# Side-chain substitutions in a minibinder against a DUF3775 protein

The target is a DUF3775 domain-containing protein from Verrucomicrobiae, possibly shown here as a single domain.

Target sequence: MDLPFKILNLEQIAEIGLLTDATRAHYARHSESGFHSADNQNDPGPPEAERKRNEAINDLSLEARQELIALYFFGRRIDRNPRYWNSDLRTALTQLNNPNVLDTDNLHDYLKLALKAFGITY

Starting binder, 74 residues: MFLIKFLKGLTREQRHEYLYGIFLPTMNIYFQKYKKSARKSGNYKEYQKQKKEFDDFFDYLQERLFGDDDDEDD

Predicted starting complex, target first:
Amino acid sequence: MDLPFKILNLEQIAEIGLLTDATRAHYARHSESGFHSADNQNDPGPPEAERKRNEAINDLSLEARQELIALYFFGRRIDRNPRYWNSDLRTALTQLNNPNVLDTDNLHDYLKLALKAFGITY
Amino acid sequence: MFLIKFLKGLTREQRHEYLYGIFLPTMNIYFQKYKKSARKSGNYKEYQKQKKEFDDFFDYLQERLFGDDDDEDD
Repeated sequence: MDLPFKILNLEQIAEIGLLTDATRAHYARHSESGFHSADNQNDPGPPEAERKRNEAINDLSLEARQELIALYFFGRRIDRNPRYWNSDLRTALTQLNNPNVLDTDNLHDYLKLALKAFGITY
Repeated sequence: MFLIKFLKGLTREQRHEYLYGIFLPTMNIYFQKYKKSARKSGNYKEYQKQKKEFDDFFDYLQERLFGDDDDEDD
């Protein structure tokens, strides 16, 4: 079966998905710790996995980013029929300047569902 | 809320463009900000609950707007 993406590859998808899972796990482990010191000057930045995730997305070409966004939208569909792929590409084009469109804890799950609909399991 | 009734007055393609091009990205921005605030305040479990409720609601909206799920109208 032909892959629906021309630029994005499975290694990129897997990397971004796994970094999203690691980011979710980090927030879950550390969310119950508050700042307890009156002199606490350290506001922890985002976890390393989140920085790497964002960097991996930002390093994508615009075409690959469009394909990743389309893959996410496709994976969210109730009916994941490949005939909708071009429509999802068009909608994804409107989101290229939105840095938060892919920023959801369960991104990896939707990417896997989308790939499964194209006959791809990893 | 009668958002579903308004959206059903649109073409199927227009409904998709609204849900995926506007509604979903807007809610993803909101929940990302909520996640970061909840990390700092120690309310991450409440964030997780609200995120799950939204994801279920979004699936419900899709089912109502695009479902070939015939819940038979019998």

The binder's second helix lies across target Tyr72, Phe73, Arg76 and Arg77, passes Gln95 and the loop around Val101, and reaches Tyr27. Its third helix meets target Arg76, Ile78 and Asp105. All structures and binding effects described here are computed and await experimental testing. Each mutant is made from the incumbent, the best design so far, and compared with it.

## Arg39Glu + Gly42His

Binder Arg39, on the second helix, touches target Tyr27 and Pro44 and hydrogen-bonds to the Gly45 backbone; loop residue Gly42 has no steady partner. The mutant ranks lower. Glu39 keeps only Tyr27, and His42 finds nothing. Either the charge reversal near target Asp43 or the loss of a flexible glycine could be responsible.

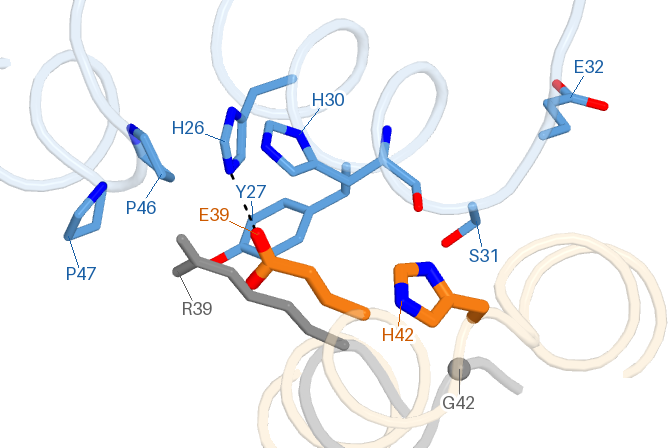
Arg39Glu + Gly42His near target Tyr27, His30 and Pro46, with old side chains gray, new ones orange and target residues blue. The close-ups each come from a single predicted structure, whose polar contacts are dashed; the description keeps to bonds found in a majority of the models.

## Asn28His

Binder Asn28, midway along the second helix, hydrogen-bonds to target Tyr72 and the Val101 backbone. Histidine ranks about level and is not retained. It preserves the Tyr72 bond, moves its backbone bond to Asp103 and touches Asn100, Val101 and Thr104, so the extra contact brings no evident gain.

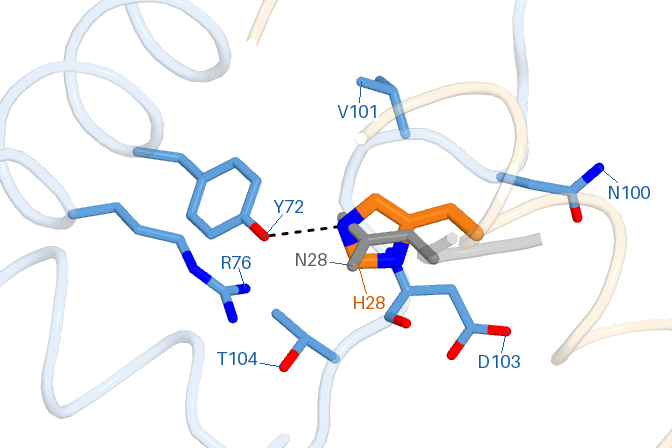
Asn28His beside target Tyr72, Val101 and Asp103.

## Arg39Asn

Asparagine replaces the binder arginine that spans target Tyr27, Pro44 and Gly45. The ranking is essentially unchanged, and arginine stays. Asn39 touches only Tyr27, as Glu39 did, suggesting that the earlier penalty comes from the negative charge or His42 rather than from lost contacts.

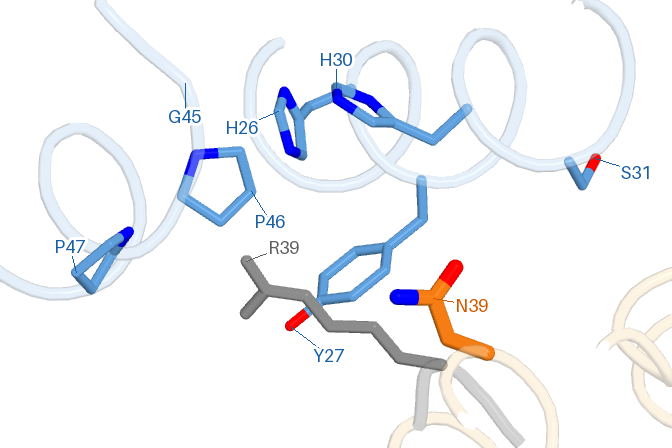
Arg39Asn near target Tyr27, Gly45 and Pro46.

## His16Glu + Tyr20Phe + Gly67Val

On the second helix, binder His16 hydrogen-bonds to target Arg77 and Tyr20 rests against Phe73 and Arg76; Gly67, in the tail, has no steady contact. This mutant ranks higher and becomes the incumbent. Glu16 forms a salt bridge with target Arg77 and a hydrogen bond to Ser87, Phe20 adds Arg77 to its packing, and Val67 grazes Ile78. An acid and a nonpolar ring plausibly suit this arginine-rich, aromatic patch, although no substitution is isolated.

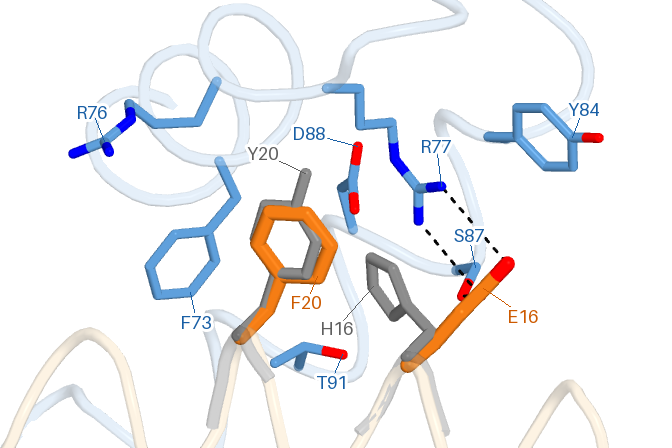
Tyr20Phe and His16Glu with target Phe73, Arg76, Arg77 and Ser87.

## Gly42Pro

Binder Gly42, in the loop between the second and third helices, only brushes target His36. Proline is expected to hurt. It grazes target Ser31, while the binder repositions and Glu16 loses target Arg77 and Ser87. Both mutants lacking this glycine rank lower, so the turn may need its backbone freedom.

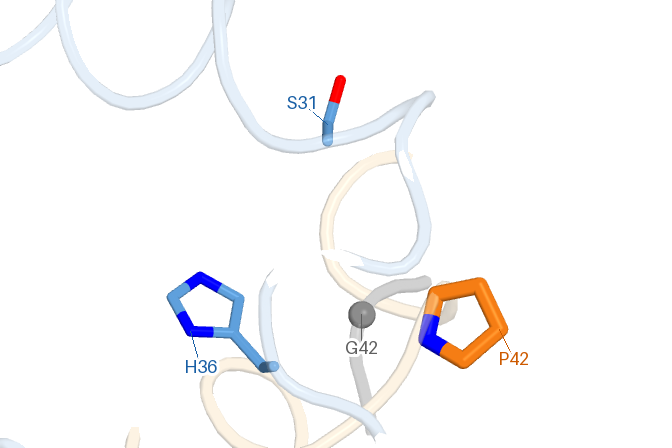
Gly42Pro near target Ser31 and His36.

## Pro25Lys

Binder Pro25, within the second helix, nestles against target Gln95 and Val101. With lysine, the design ranks far lower. Lys25 reaches the target's Thr94 backbone, Gln95 and Asn98 but leaves Val101, and the displaced binder loses its salt bridge to Arg77. A long, charged chain probably fits poorly where a compact ring sat.

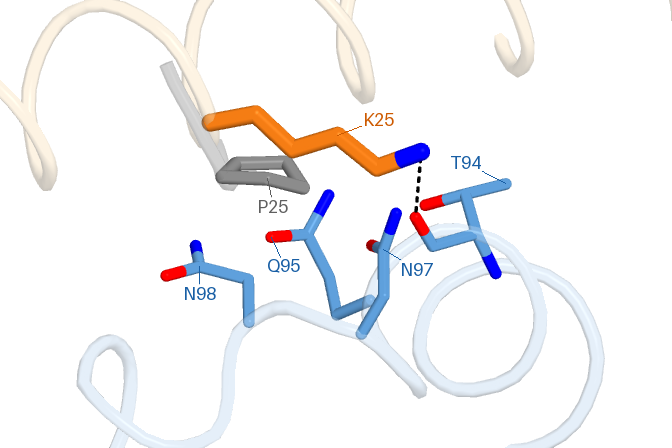
Pro25Lys near target Thr94, Gln95 and Asn98, with the old binder superposed on the new pose.

## Ile29Asn

Binder Ile29, on the second helix, lies against target Asn100. Asparagine is expected to help and is carried forward. It touches the same residue, while binder Arg39 gains target Pro44 and binder Tyr44 gains target His30. An amide may suit this polar loop better than a hydrocarbon, though the local contacts reveal little.

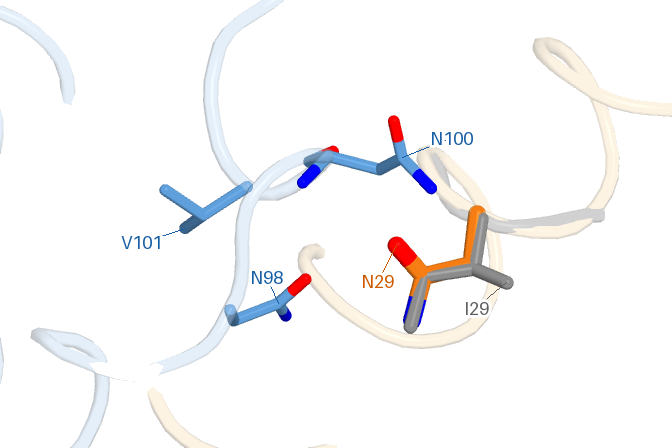
Ile29Asn beside target Asn98, Asn100 and Val101.

## Leu24Arg

Binder Leu24, also on the second helix, sits among target Tyr72, Phe73 and Arg76. Arginine is expected to hurt severely. It leaves that patch and merely skims target Gln95, Asn98 and Val101, while the binder moves and Phe20 loses target Phe73. The likely cause is a positive charge forced into a nonpolar contact beside another arginine.

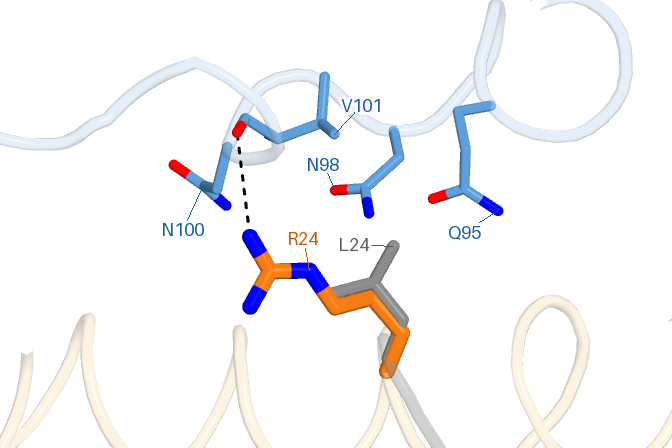
Leu24Arg near target Gln95, Asn98 and Val101, with the old binder superposed on the new pose.

## Glu13Trp + Asp59Ile

In the incumbent, binder Glu13 has no steady partner, and Asp59, on the third helix, touches target Ile78. The pair ranks lower. Trp13 stays unengaged, Ile59 meets target Arg76, and the binder resettles without its Glu16 salt bridge. Removing acids near a basic patch may be unfavorable, but the two effects cannot be separated.

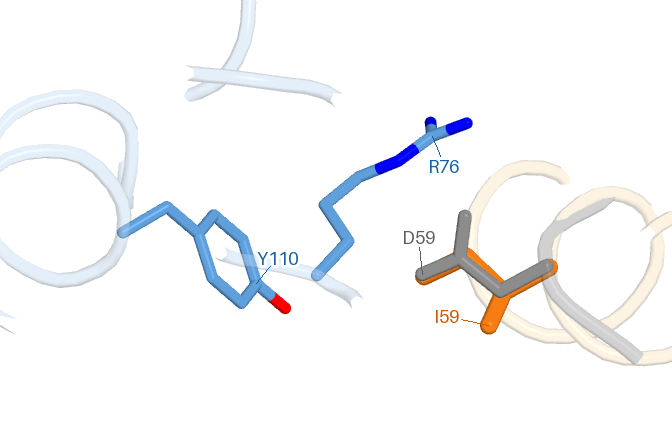
Asp59Ile near target Arg76 and Tyr110, with the old binder superposed on the new pose.

## Ile4Val + Phe23Leu

Neither binder Ile4, on the first helix, nor Phe23, on the second, makes steady contact with the target. The double mutant ranks higher and takes over as incumbent. Neither new residue engages the target, and binder Lys35 loses a salt bridge to target Asp105. Contacts do not explain the gain; altered packing within the binder is one possibility.

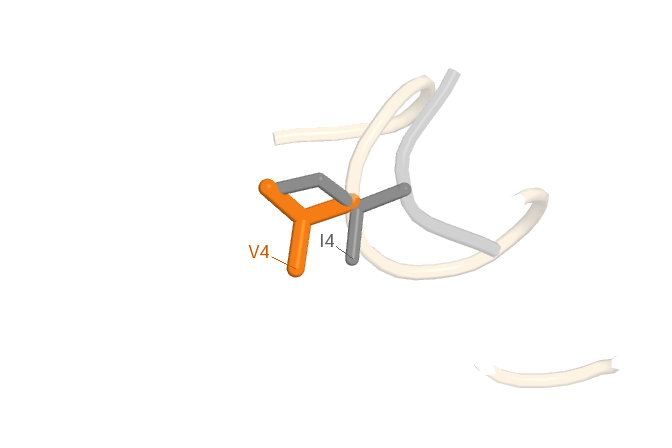
Ile4Val, with no target residue close enough to be drawn.

## Tyr44Met + Gln50Glu

On the third helix, binder Tyr44 covers target Tyr27, His30 and Ser31, whereas Gln50 has no steady partner. The mutant ranks alongside the incumbent and is set aside. Met44 retains Tyr27 and Ser31 and Glu50 remains free, suggesting that methionine supplies enough packing here.

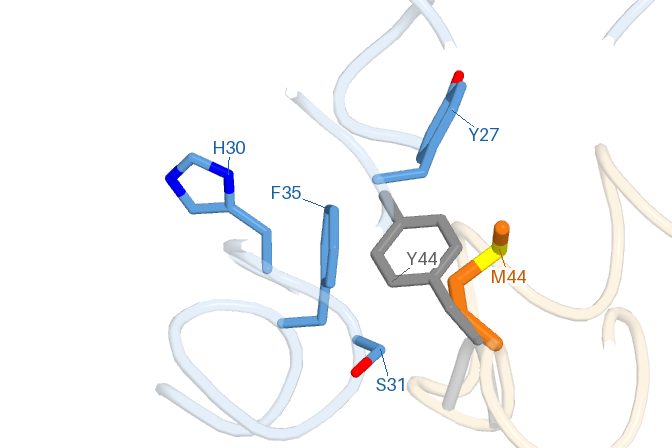
Tyr44Met with target Tyr27, His30, Ser31 and Phe35.

## Met1Asp + Tyr44Met + Asp68Tyr

Here the replacement of binder Tyr44, which contacts target Tyr27, His30 and Ser31, accompanies substitutions at unengaged Met1 and Asp68, near the binder's two ends. The combination ranks far lower. Met44 behaves as before, and neither Asp1 nor Tyr68 finds a partner. Suspicion falls on those two, although contacts offer no explanation.

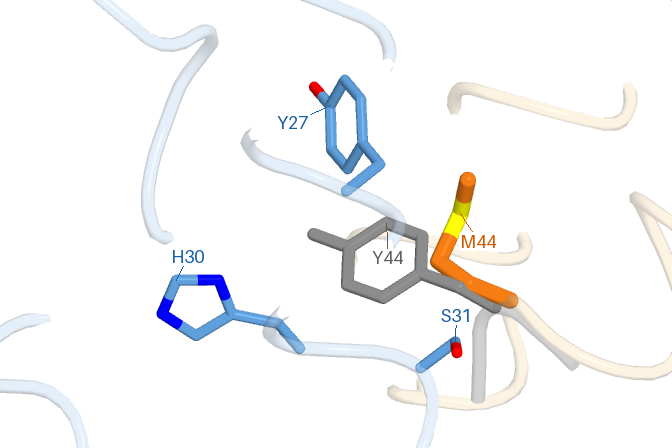
Tyr44Met beside target Tyr27, His30 and Ser31.

## Arg39Trp + Phe54Leu + Gln62Met

Binder Arg39 now engages target Tyr27 and the loop from Asp43 to Pro46. On the third helix, Phe54 brushes target Arg76, and Gln62 hydrogen-bonds to the backbone of Arg76 and Ile78. Replacing all three is expected to hurt greatly. Trp39 touches target Tyr27, His30 and Asp43, but Leu54 and Met62 lose contact as the binder moves. Methionine cannot reproduce glutamine's hydrogen bonds, which may account for part of the decline.

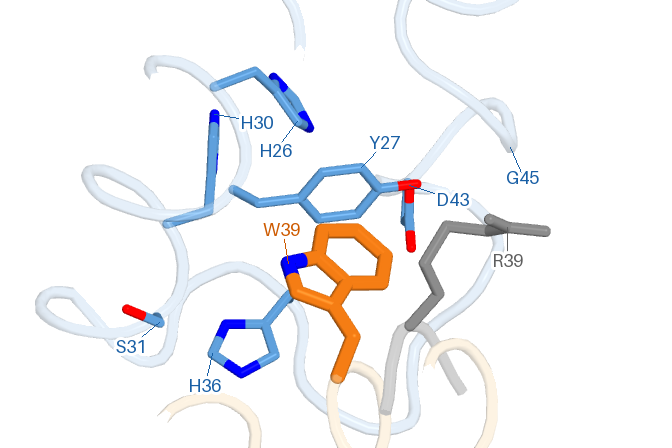
Arg39Trp among target Tyr27, His30 and Asp43.

## Tyr44Met

Binder Tyr44, resting on target Tyr27, His30 and Ser31, is now replaced alone. No appreciable effect is expected, and tyrosine remains. Met44 again gives up only His30, which supports attributing the large decline with Met1Asp + Asp68Tyr to one or both of those substitutions.

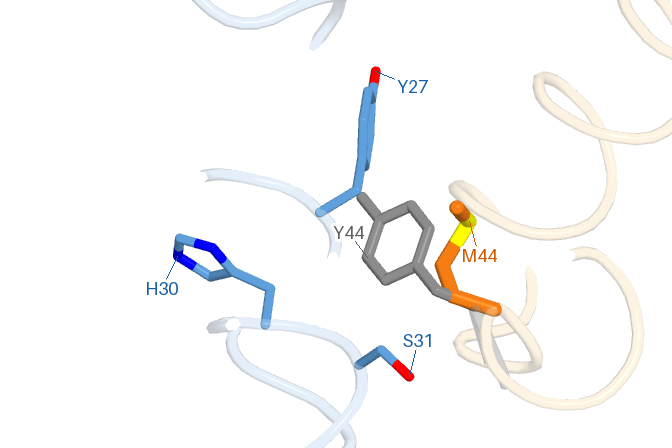
Tyr44Met against target Tyr27, His30 and Ser31.

## Arg12Pro + Asn29Ser + Ser37Glu

Along the second helix, binder Arg12 lies against and hydrogen-bonds to target Tyr84, despite nearby Arg77. Binder Asn29 now only grazes the target's Asn100 loop, and Ser37 is unengaged. This mutant ranks lower. Pro12 loses Tyr84, Ser29 touches Asn100, and Glu37 finds no partner. The lost tyrosine contact is a plausible, though not isolated, cause.

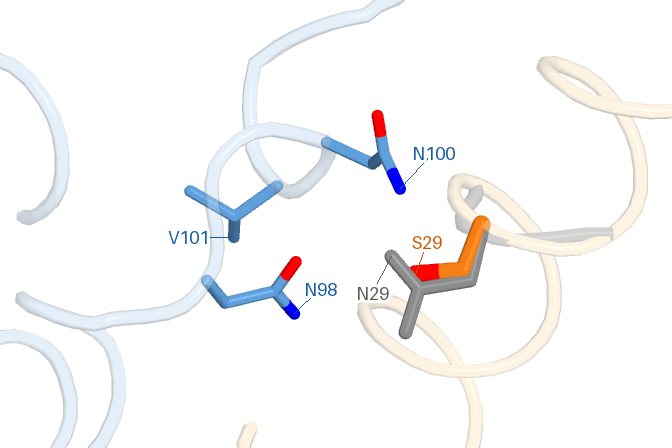
Asn29Ser near target Asn98, Asn100 and Val101.

## Lys35Asn

Binder Lys35, late in the second helix, leans on target Tyr27, pairs with Glu50 and hydrogen-bonds to Thr104. The substitution is expected to hurt. Asn35 scarcely reaches target Asp105, and binder Arg39 loses its salt bridge to target Asp43. This acidic region appears to reward lysine's length and charge.

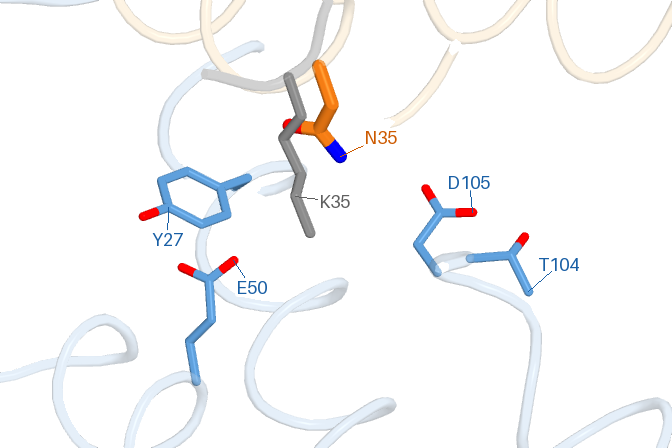
Lys35Asn with target Tyr27, Glu50, Thr104 and Asp105.

## Phe20Met + Lys40Glu + Phe58Met

Binder Phe20 contacts target Phe73, Arg76 and Arg77; Lys40 touches target Asp43; and Phe58, on the third helix, lies against target Arg76. The triple mutant ranks lower. Met20 keeps only Phe73, Glu40 disengages, and Met58 grazes Arg76. Flat rings probably cover the arginines better, although an acid near Asp43 could also contribute.

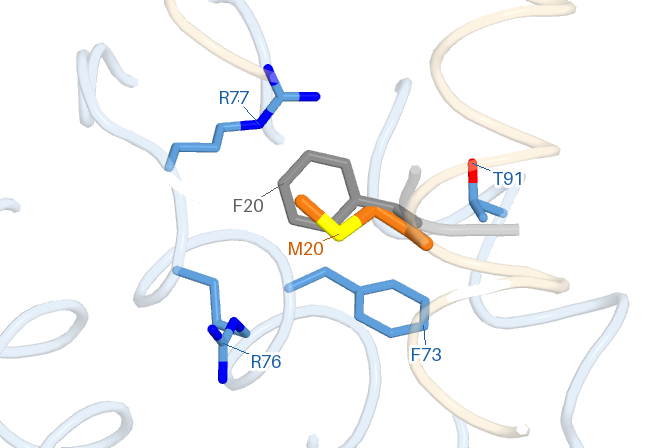
Phe20Met beside target Phe73, Arg76 and Arg77.

## Asn43Glu + Glu63Ile

Binder Asn43, in the loop, has no steady partner, and Glu63, on the third helix, brushes target Ile78. The result ranks about the same, leaving the incumbent in place. Glu43 is unengaged and Ile63 is equally peripheral. Binder Arg39 loses several contacts without evident cost.

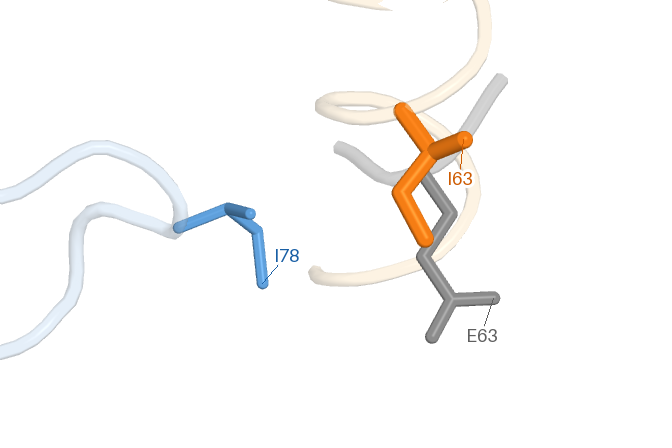
Glu63Ile near target Ile78.

## Pro25Asp + Gln48Leu

Binder Pro25 fits against target Gln95 and Val101, while Gln48, on the third helix, skims Tyr27, Ala28 and Ser31. The mutant ranks far lower. Asp25 trades that packing for a hydrogen bond to target Asn98, Leu48 remains marginal, and the binder changes position. Since lysine also fares badly, losing proline is the likelier cause, though Leu48 may contribute.

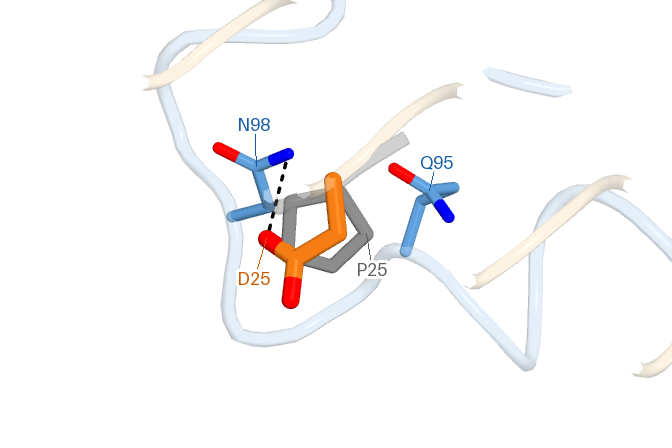
Pro25Asp near target Gln95 and Asn98, with the old binder superposed on the new pose.

## The final design and what the target favors

The best design carries Ile4Val + His16Glu + Tyr20Phe + Phe23Leu + Ile29Asn + Gly67Val. It ranks far higher than the start, and its interface is predicted with confidence.

Final binder: MFLVKFLKGLTREQREEYLFGILLPTMNNYFQKYKKSARKSGNYKEYQKQKKEFDDFFDYLQERLFVDDDDEDD

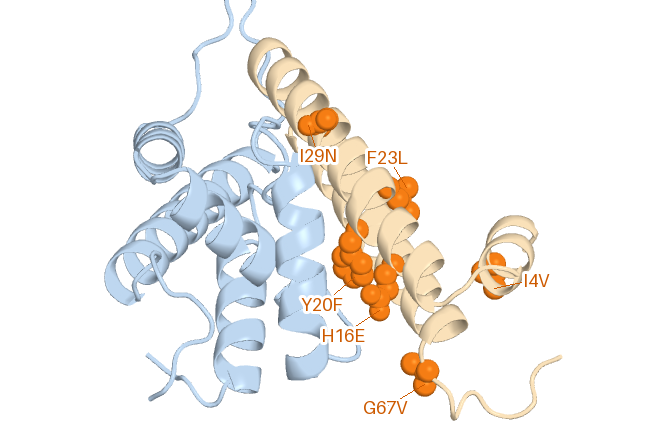
The final complex, with the target pale blue, the binder pale orange and side chains that differ from the start as orange spheres.

The predictions favor a nonpolar center, with binder Leu24 against target Tyr72, Phe73 and Arg76, and compact Pro25 against target Gln95 and Val101. Around it, they favor binder Lys35 reaching target Glu50, an amide at position 29 and glycine at 42. Evidence from combined substitutions also supports an acid at binder position 16 for target Arg77, aromatic rings at 20 and 58 for Arg76, arginine at 12 for Tyr84 and glutamine at 62 for the target backbone. Binder Asp55 pairs with target Arg76 but is untested.

Position 28 tolerates histidine, 39 asparagine and 44 methionine, without predicted gain. The changes to avoid are chiefly charged residues at binder positions 24 and 25, followed by a short neutral residue at 35 and proline at 42. Positions without target contacts also deserve care, since substitutions there accompany both a predicted gain and a large predicted loss.